# Editing a nanobody against ribonuclease VapC

The target was ribonuclease VapC from a Flavobacteriales bacterium: MSGESLVLDTNVALFLLRGDRSAADAIAGQRVVISFITYMELLSKPGMSRAETKAVTAFVNEWPMIELDARIMEEAIRLRKTYRLKIPDAIVAATALTQQIPLLTADGDFERIKDEVAVLMYEV

The starting binder was this nanobody, numbered sequentially rather than by an antibody scheme: QVQLQESGGGLVQPGGSLRLSCAASGDISSYLLMGWYRQSPGKQRELVATISLLDITNHVYSVKGRFTISRENAKNAWYLQMNSLKPEDTGVYYCHAQRGSRGPSWGQGTQVTVSS

The two are predicted to dock like this:
Amino acid sequence: MSGESLVLDTNVALFLLRGDRSAADAIAGQRVVISFITYMELLSKPGMSRAETKAVTAFVNEWPMIELDARIMEEAIRLRKTYRLKIPDAIVAATALTQQIPLLTADGDFERIKDEVAVLMYEV
Amino acid sequence: QVQLQESGGGLVQPGGSLRLSCAASGDISSYLLMGWYRQSPGKQRELVATISLLDITNHVYSVKGRFTISRENAKNAWYLQMNSLKPEDTGVYYCHAQRGSRGPSWGQGTQVTVSS
């Protein structure tokens, strides 16, 4: 297997949990990873039942998240300043940038960073 | 590394039924997605159905109402119940698992042939 991986943003991860066919197809041949922000957002999503929380917890424990470190923080600060990203988006983008792997997203706000990060857009 | 083994394919007449099974060599309870793809002669592999970690299912329009995906975590398996089979359903059916950072896994395929 190549080292080909995709960083998912939180919305794509949520689409996958809901069985979205387009998202499932987009990652069918790929290894997928998440940033620590996505990890936190999935586990803190309000309105989940106890059963859903247990399932999501088991799932995120199986996914190696990319932890926040000094390099990611520095890049997130720079990307936020440069492209006026919200902090969670800047951390996701910085994670993809420092890991040198593409970001899979449906969020058009990430179009702004295409000069530095390989951004793969998928249609819902 | 996980191995996936399909079973249940075969030759069936139009209107008949088959039940495909995918047995995983490991615990599936933390799999993000489990699914079935098919490949008809001369065509690209296409998604047929998925079931998520949250037991939410989706089926491609052409099989909706005829096929049903399900899973049994206790048996480390998922299934595709195929009813009202048509000749256009003929193809090789592959089970698929998305395991996040451990990567995807594919079975080797099972032939389904629908013909008189």
């Amino acid at each position: 297997m190549s080292g080909e991986s995709l960083v998912l943003d939180t919305n794509v991860a949520l689409f996958l949990l809901r069985g979205d066919r387009s998202a499932a197809d987009a990652i069918a041949g790929q290894r997928v990873v998440i940033s620590f922000i996505t990890y936190m957002e999935l586990l803190s999503k309000p309105g989940m039942s106890r059963a859903e929380t247990k399932a999501v917890t088991a799932f995120v424990n199986e996914w190696p998240m990319i932890e926040l470190d000094a390099r990611i923080m520095e890049e997130a600060i720079r990307l936020r300043k440069t492209y006026r990203l919200k902090i969670p988006d800047a951390i996701v983008a910085a994670t993809a940038l420092t890991q040198q792997i593409p970001l899979l997203t449906a969020d058009g706000d990430f179009e702004r960073i295409k000069d530095e990060v390989a951004v793969l857009m998928y249609e819902v | 590394q996980v191995q996936l083994q399909e079973s249940g394919g075969g030759l069936v007449q139009p209107g008949g039924s088959l039940r495909l099974s995918c047995a995983a060599s490991g615990d599936i309870s933390s799999y993000l997605l489990m699914g079935w793809y098919r490949q008809s002669p001369g065509k690209q592999r296409e998604l047929v159905a998925t079931i998520s970690l949250l037991d939410i299912t989706n089926h491609v329009y052409s099989v909706k109402g005829r096929f049903t995906i399900s899973r049994e975590n206790a048996k480390n398996a998922w299934y595709l119940q195929m009813n009202s089979l048509k000749p256009e359903d003929t193809g090789v059916y592959y089970c698929h698992a998305q395991r996040g950072s451990r990567g995807p896994s594919w079975g080797q395929g099972t032939q389904v042939t629908v013909s008189s």

All structures and binding outcomes described here were computed, and none was measured.

## The CDR3 and CDR1 loops

In the first trial, the Gln98Phe variant of the binder lost predicted affinity. Gln98, in CDR3, had hydrogen-bonded to the backbone of target Ile27 and Gln30 and rested against Ile27. A phenyl ring cannot make those bonds, which may be why the variant could not be placed reliably on the target. The starting design remained the incumbent, the best design so far.

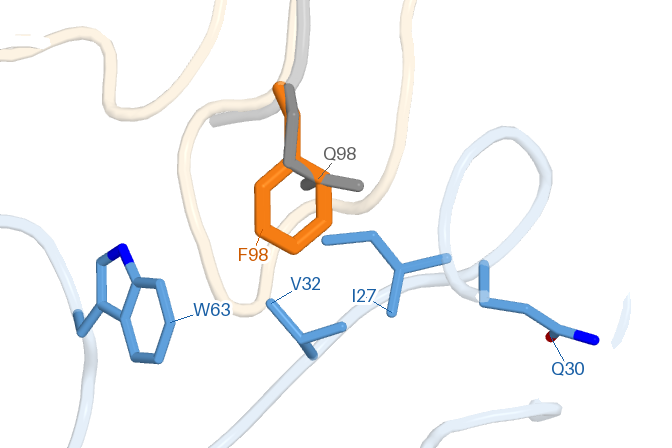
Gln98Phe laid onto the earlier pose, with the old side chain gray, the new one orange, and target Ile27, Gln30, Val32 and Trp63 blue. Dashes in these pictures mark polar contacts in a single prediction; the text follows the consensus of the predictions, so the two can differ.

Leu32Met probably left the binder holding the target less tightly. Leu32, in CDR1, had nestled against a hydrophobic patch formed by target Leu16, Leu17 and Phe59. Methionine is also nonpolar, but it is unbranched and more flexible, and it gave no dependable model of the complex. Hydrophobicity alone was apparently not enough, and leucine stayed.

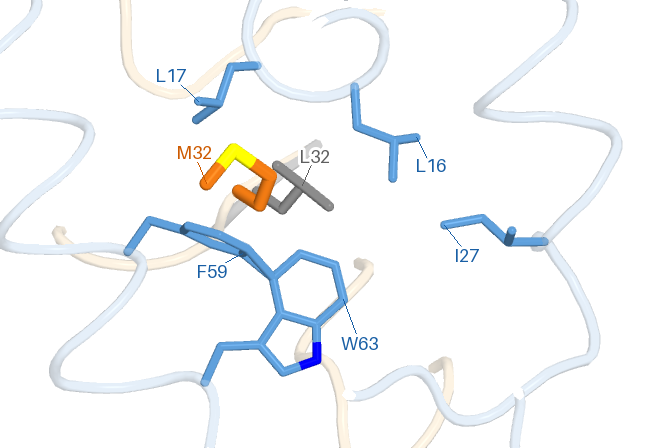
Leu32Met beside target Leu16, Leu17, Ile27, Phe59 and Trp63.

Given Leu32Trp, predicted binding dropped steeply. The position of the binder was again uncertain, so no new contacts could be read. The broad indole ring may not have fitted where leucine met target Leu16, Leu17 and Phe59. Together, the two replacements suggested a site sensitive to both shape and size, and the incumbent stood.

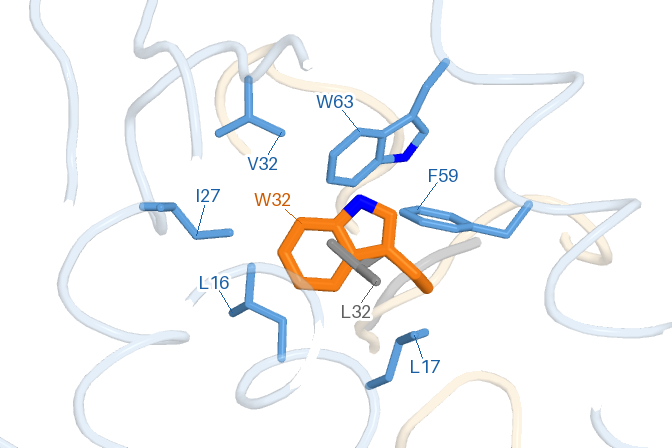
Leu32Trp laid onto the earlier pose, near target Leu16, Leu17, Phe59 and Trp63.

With Gln98Leu, interaction with the target was predicted to be disfavoured, and no clear binding arrangement emerged. Leucine is close to glutamine in size but lacks the amide that had bonded to the backbone of target Ile27 and Gln30. Since a ring and an aliphatic chain had both lost ground, hydrogen bonding was the likeliest missing ingredient. Gln98 was retained.

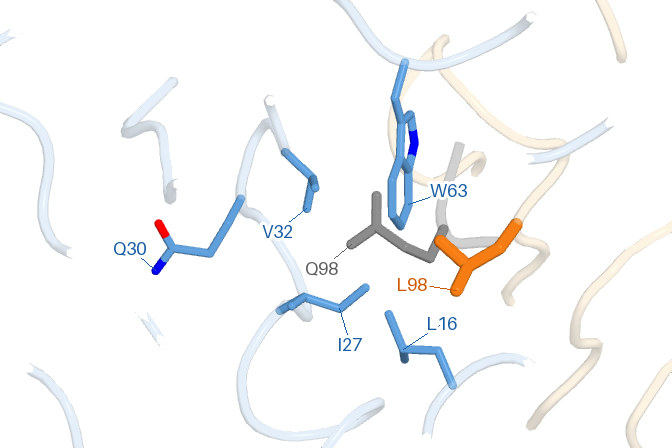
Gln98Leu among target Leu16, Ile27, Gln30, Val32 and Trp63.

## The tip of CDR2

The computed outcome of Leu53Ile was a gain in binding. Leu53, in CDR2, had touched target Leu17, Ala55 and Phe59, whereas isoleucine kept only Ala55. New contacts appeared elsewhere: binder Leu54 reached target Ala55, framework Tyr37 met target Ala28, and binder His96 bonded to the backbone of target Gly29. Moving the branch closer to the main chain may have let the rest of the binder settle better. This variant became the incumbent.

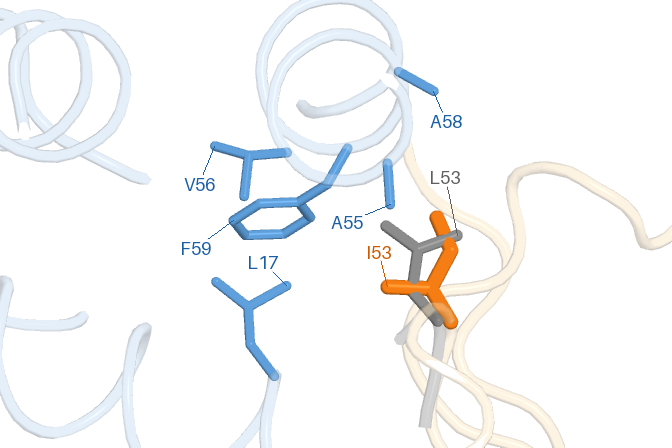
Leu53Ile beside target Leu17, Ala55, Val56, Ala58 and Phe59.

## CDR3 and the surface it faces

The His96Tyr variant had lower predicted affinity than the incumbent. His96, in CDR3, had lain against target Ala28 and bonded to the backbone of target Gly29. Tyrosine made no lasting contact, perhaps because its longer ring could not present a polar group in the same place.

The binder also shifted on the target. Its Leu33, Ser52 and Ile53 picked up target Gly19, Arg18 and Leu17, respectively, while its Leu32 left target Leu17 and Trp63 and its Leu33 left target Ala24. The edit was discarded.

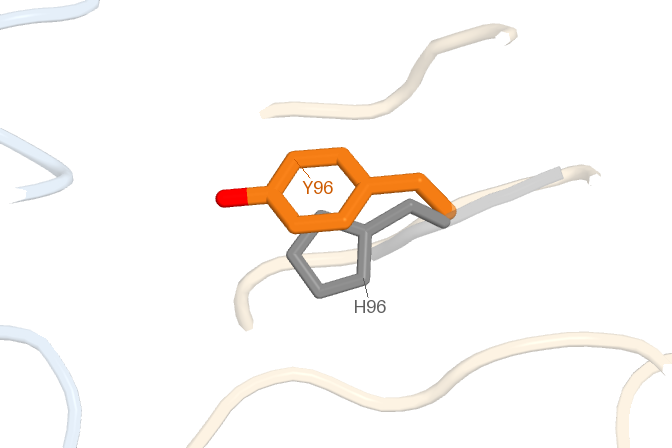
His96Tyr with the old binder laid onto the new pose and no target residue close enough to be drawn.

Gly100Leu probably weakened the binder's hold on the target. Gly100, in CDR3, had only grazed target Glu62, Trp63 and Pro64. Leucine pressed against target Phe59, Glu62 and Trp63, but the binder moved as it had with His96Tyr, making the same exchange of contacts. The added packing seemingly did not repay the cost of accommodating it, so glycine stayed.

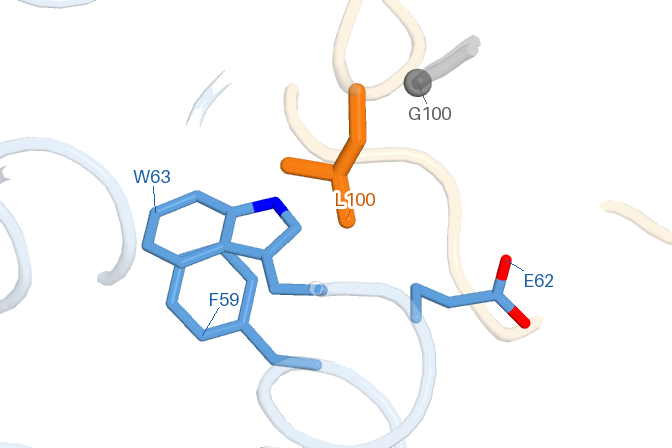
Gly100Leu with the old binder laid onto the new pose, near target Phe59, Glu62 and Trp63.

## CDR2 against the target's helices

Modelled binding fell sharply with Leu54Ile. Leu54, in CDR2, had fitted against target Leu17, Glu52 and Ala55, and its isomer yielded no trustworthy pose. The swap that had helped one position earlier was rejected here. Isoleucine branches nearer the backbone and may have failed to reproduce leucine's reach, a reminder that a conservative edit is not necessarily a harmless one.

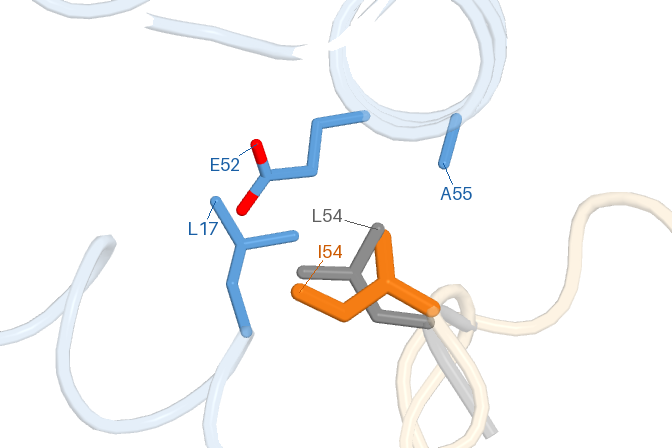
Leu54Ile beside target Leu17, Glu52 and Ala55.

Under Leu54His, the predicted interaction was strongly disfavoured, and the binder's placement was unresolved. Histidine could in principle bond to target Glu52, but a flat, polar ring is a poor substitute against target Leu17 and Ala55. Both replacements pointed to a need for leucine's particular nonpolar shape, and Leu54 was kept.

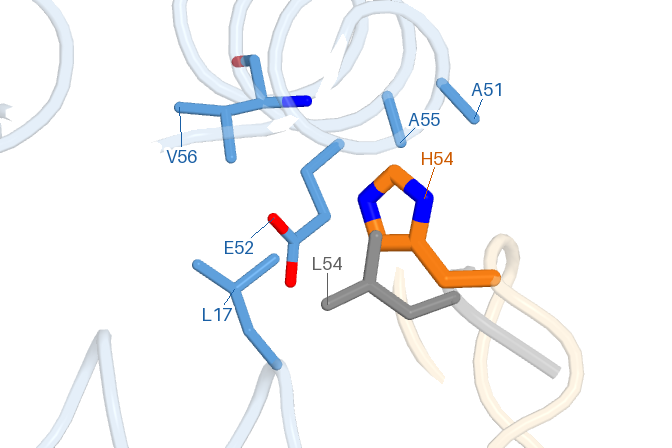
Leu54His laid onto the earlier pose, near target Leu17, Ala51, Glu52, Ala55 and Val56.

## Where CDR3 and CDR2 meet the target's loops

The result of Pro104Val was a predicted loss of binding. Pro104, late in CDR3, had sat against target Gly29, Gln30 and Arg31, and valine held none of them consistently. The binder shifted much as before, and even a new hydrogen bond from its Ser30 to target Glu62 did not compensate. Proline restricts the backbone and may have held the loop in a useful shape. It remained in the incumbent.

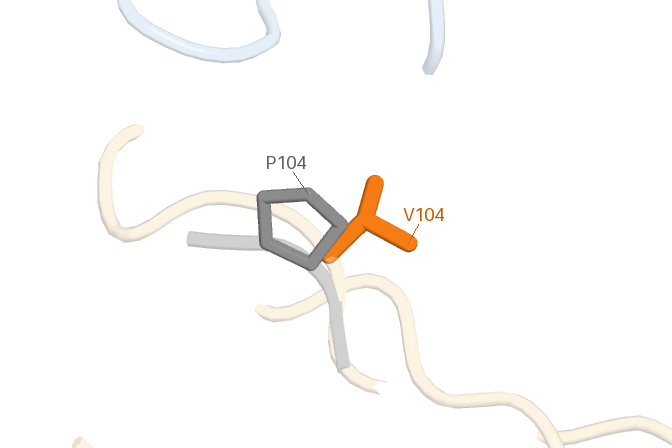
Pro104Val with the old binder laid onto the new pose and no target residue near enough to be shown.

The Asn58Leu variant lost a great deal of predicted affinity. Asn58, in CDR2, had hydrogen-bonded to the backbone of target Arg18 and Gly19 and leaned on target Arg21. Leucine has a similar outline but no polar side-chain atoms, and the complex could not be modelled with confidence. As at binder position 98, removing an amide that served the target's backbone was the probable cause. Asparagine stayed.

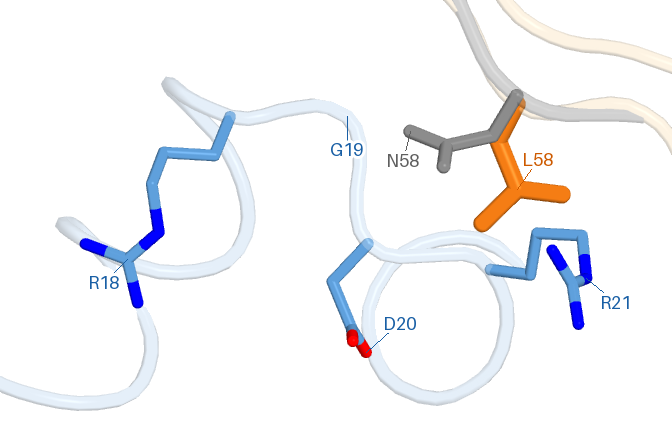
Asn58Leu laid onto the earlier pose, near target Arg18, Gly19, Asp20 and Arg21.

## CDR3 and CDR1 around target Glu62 and Arg31

Gly100Met probably left the binder holding the target about as tightly as before. Where glycine had hardly made contact, methionine lay against target Phe59, Glu62 and Trp63, with the same shift and exchange of contacts seen for leucine. Its flexible chain may have been easier to accommodate, but filling this space brought no net benefit with either residue. The incumbent was unchanged.

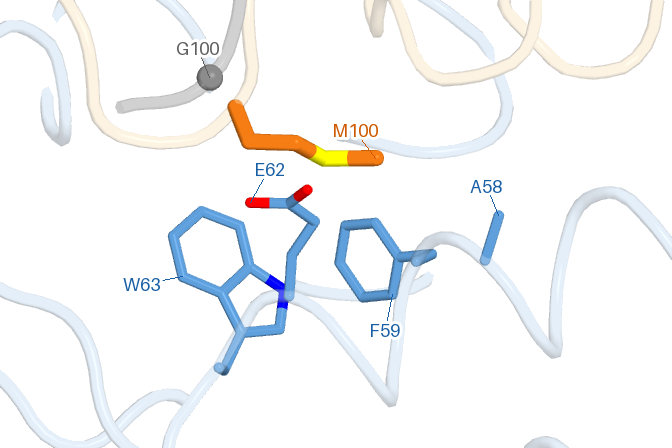
Gly100Met with the old binder laid onto the new pose, near target Ala58, Phe59, Glu62 and Trp63.

Given Gly103Asp, computed binding declined severely. Gly103, in CDR3, had just brushed target Arg31. An aspartate near an arginine might seem a natural salt bridge, yet the variant had no credible pose in which to look for one. The contacts did not explain the loss, and the edit was dropped.

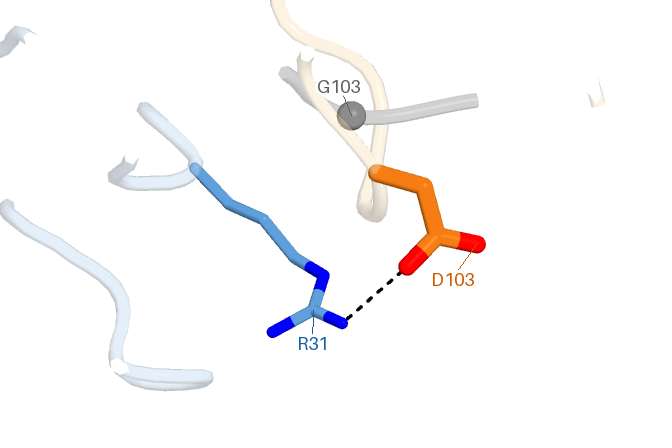
Gly103Asp beside target Arg31.

With Ser30Arg, interaction with the target was predicted to be favoured. Ser30, in CDR1, had simply rested against target Glu62. Arginine preserved that contact and added a salt bridge, while binder Ile53 gained contact with target Phe59. A long, positively charged side chain plausibly suited this acidic spot on the helix. The new incumbent carried both Leu53Ile and Ser30Arg.

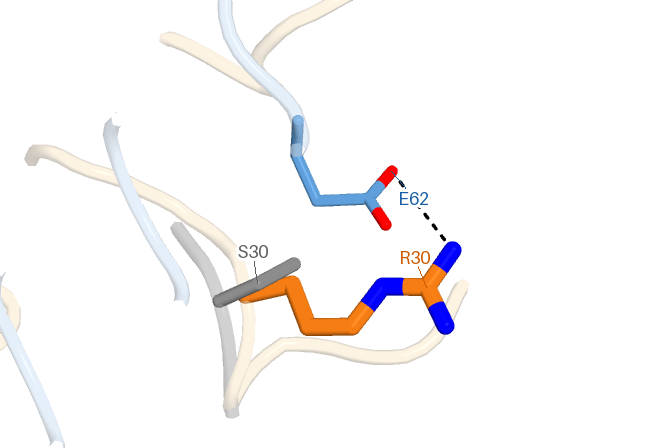
Ser30Arg beside target Glu62.

Pro104Leu resulted in a large loss of predicted binding. In place of proline's fit against target Gly29, Gln30 and Arg31, there was no well-defined complex to inspect. Leucine, like valine, offers a nonpolar surface without the ring that constrains the backbone, which again suggested a structural role for proline. The edit was not adopted.

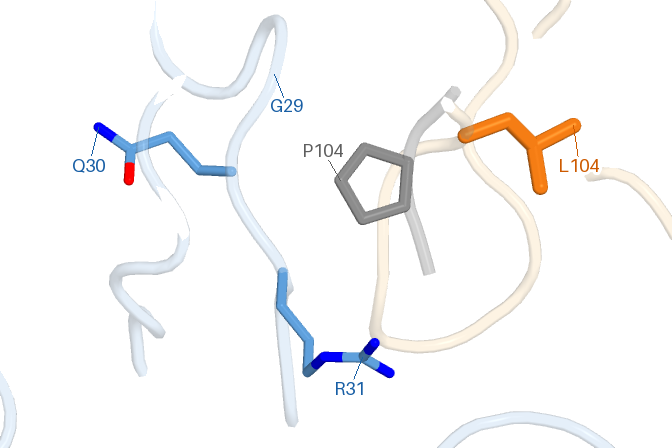
Pro104Leu laid onto the earlier pose, near target Gly29, Gln30 and Arg31.

The Arg30Thr variant was predicted to lose affinity. Threonine still touched target Glu62 but could not form arginine's salt bridge. The binder shifted too, gaining the contacts with target Leu17, Arg18 and Gly19 seen earlier, while losing those with target Trp63 and Ala24 and a bond from binder Thr50 to the backbone of target Gly19. Both small hydroxyl residues had now trailed arginine, supporting a role for its charge and reach. Arg30 was retained.

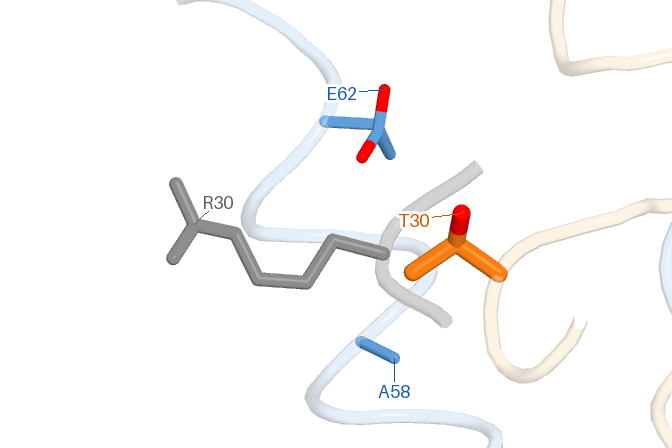
Arg30Thr beside target Ala58 and Glu62.

Pro104Phe probably left the binder less tightly bound. Phenylalanine preserved proline's contacts with target Gly29 and Gln30 but not with Arg31, and binder Ser101 gained contact with target Trp63. Because this large ring did less harm than leucine had, bulk alone could not account for the pattern. All three replacements lacked proline's backbone constraint, and the incumbent kept Pro104.

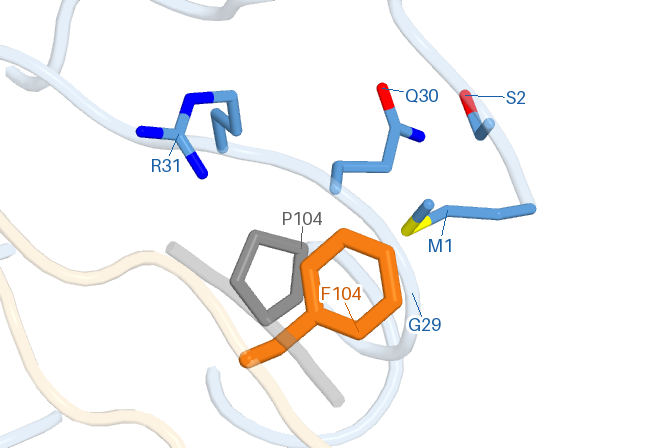
Pro104Phe among target Met1, Ser2, Gly29, Gln30 and Arg31.

Predicted binding rose with Gly103Arg. Glycine's faint contact with target Arg31 gave way to arginine lying against target Gly29, without a salt bridge. The binder shifted: its Leu33, Ser52 and Ile53 gained target Gly19, Arg18 and Leu17, while its Arg30, Leu32 and Leu33 lost their packing on target Glu62, Trp63 and Ala24, respectively.

Similar shifts had accompanied losses, so movement alone did not explain the gain. The contrast with aspartate suggested that length or charge mattered, without distinguishing between them. Gly103Arg joined the incumbent.

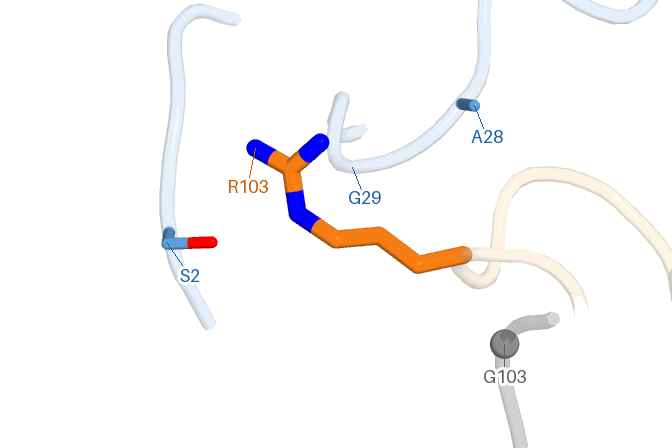
Gly103Arg with the old binder laid onto the new pose, near target Ser2, Ala28 and Gly29.

## CDR2 beside target Arg18

Under Ile56Glu, the modelled interaction was essentially unaffected. Ile56, in CDR2, had rested on target Arg18, and glutamate kept that contact while adding a salt bridge. Charged groups must give up favourable contacts with water in order to pair, which may have cancelled the benefit. The incumbent kept isoleucine.

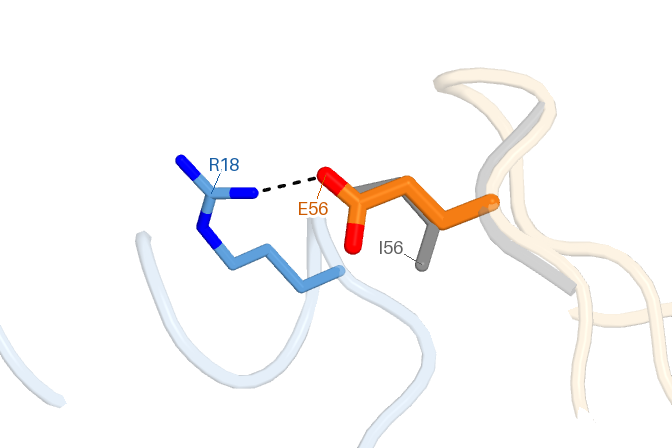
Ile56Glu beside target Arg18.

## What the target wants from a binder

The best design combined Ser30Arg, Leu53Ile and Gly103Arg. It was predicted to bind far better than the starting nanobody, and its interface was modelled with confidence.

Its sequence was: QVQLQESGGGLVQPGGSLRLSCAASGDISRYLLMGWYRQSPGKQRELVATISILDITNHVYSVKGRFTISRENAKNAWYLQMNSLKPEDTGVYYCHAQRGSRRPSWGQGTQVTVSS

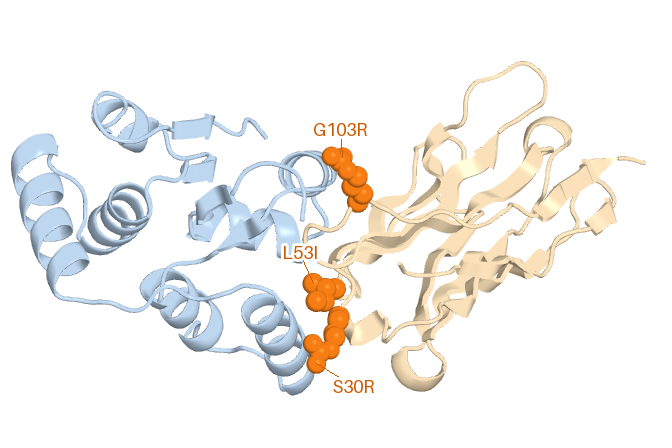
The whole final complex, with the target pale blue, the binder pale orange, and the side chains that differ from the start as orange spheres.

The predictions favoured closely fitted aliphatic side chains against the target's helices. In the final model, binder Leu32 met target Leu16, Ala24 and Phe59, binder Ile53 met target Leu17 and Phe59, and binder Leu54 met target Leu17 and Glu52. Shape mattered as much as hydrophobicity, with isoleucine preferred at 53 and leucine at 32 and 54.

They also favoured polar groups facing the target's backbone. Binder Ser52 bonded to the main chain of target Leu17, Gln98 to that of target Ala24, and Ser101 to that of target Gly29 and Gln30, although only Gln98 among these was varied. Binder Asn58, His96 and Pro104 outperformed their replacements in earlier incumbents, but were not among the final model's main contacts.

Arginine was preferred at binder positions 30 and 103. Arg103 ended against target Gly29, whereas the final salt bridge to target Glu62 came from binder Arg99, so the original explanation for Arg30 may not have survived the shift. Binder position 56 accepted isoleucine or glutamate beside target Arg18.

The predictions argued against nonpolar replacements for the amides at binder positions 58 and 98, rings at 32 and 54, tyrosine at 96, aspartate at 103 and the removal of Pro104. They offered no reward for added bulk at 100. Overall, they favoured preserving the close nonpolar fit and backbone hydrogen bonds, and judging each new contact by its effect on the whole interface.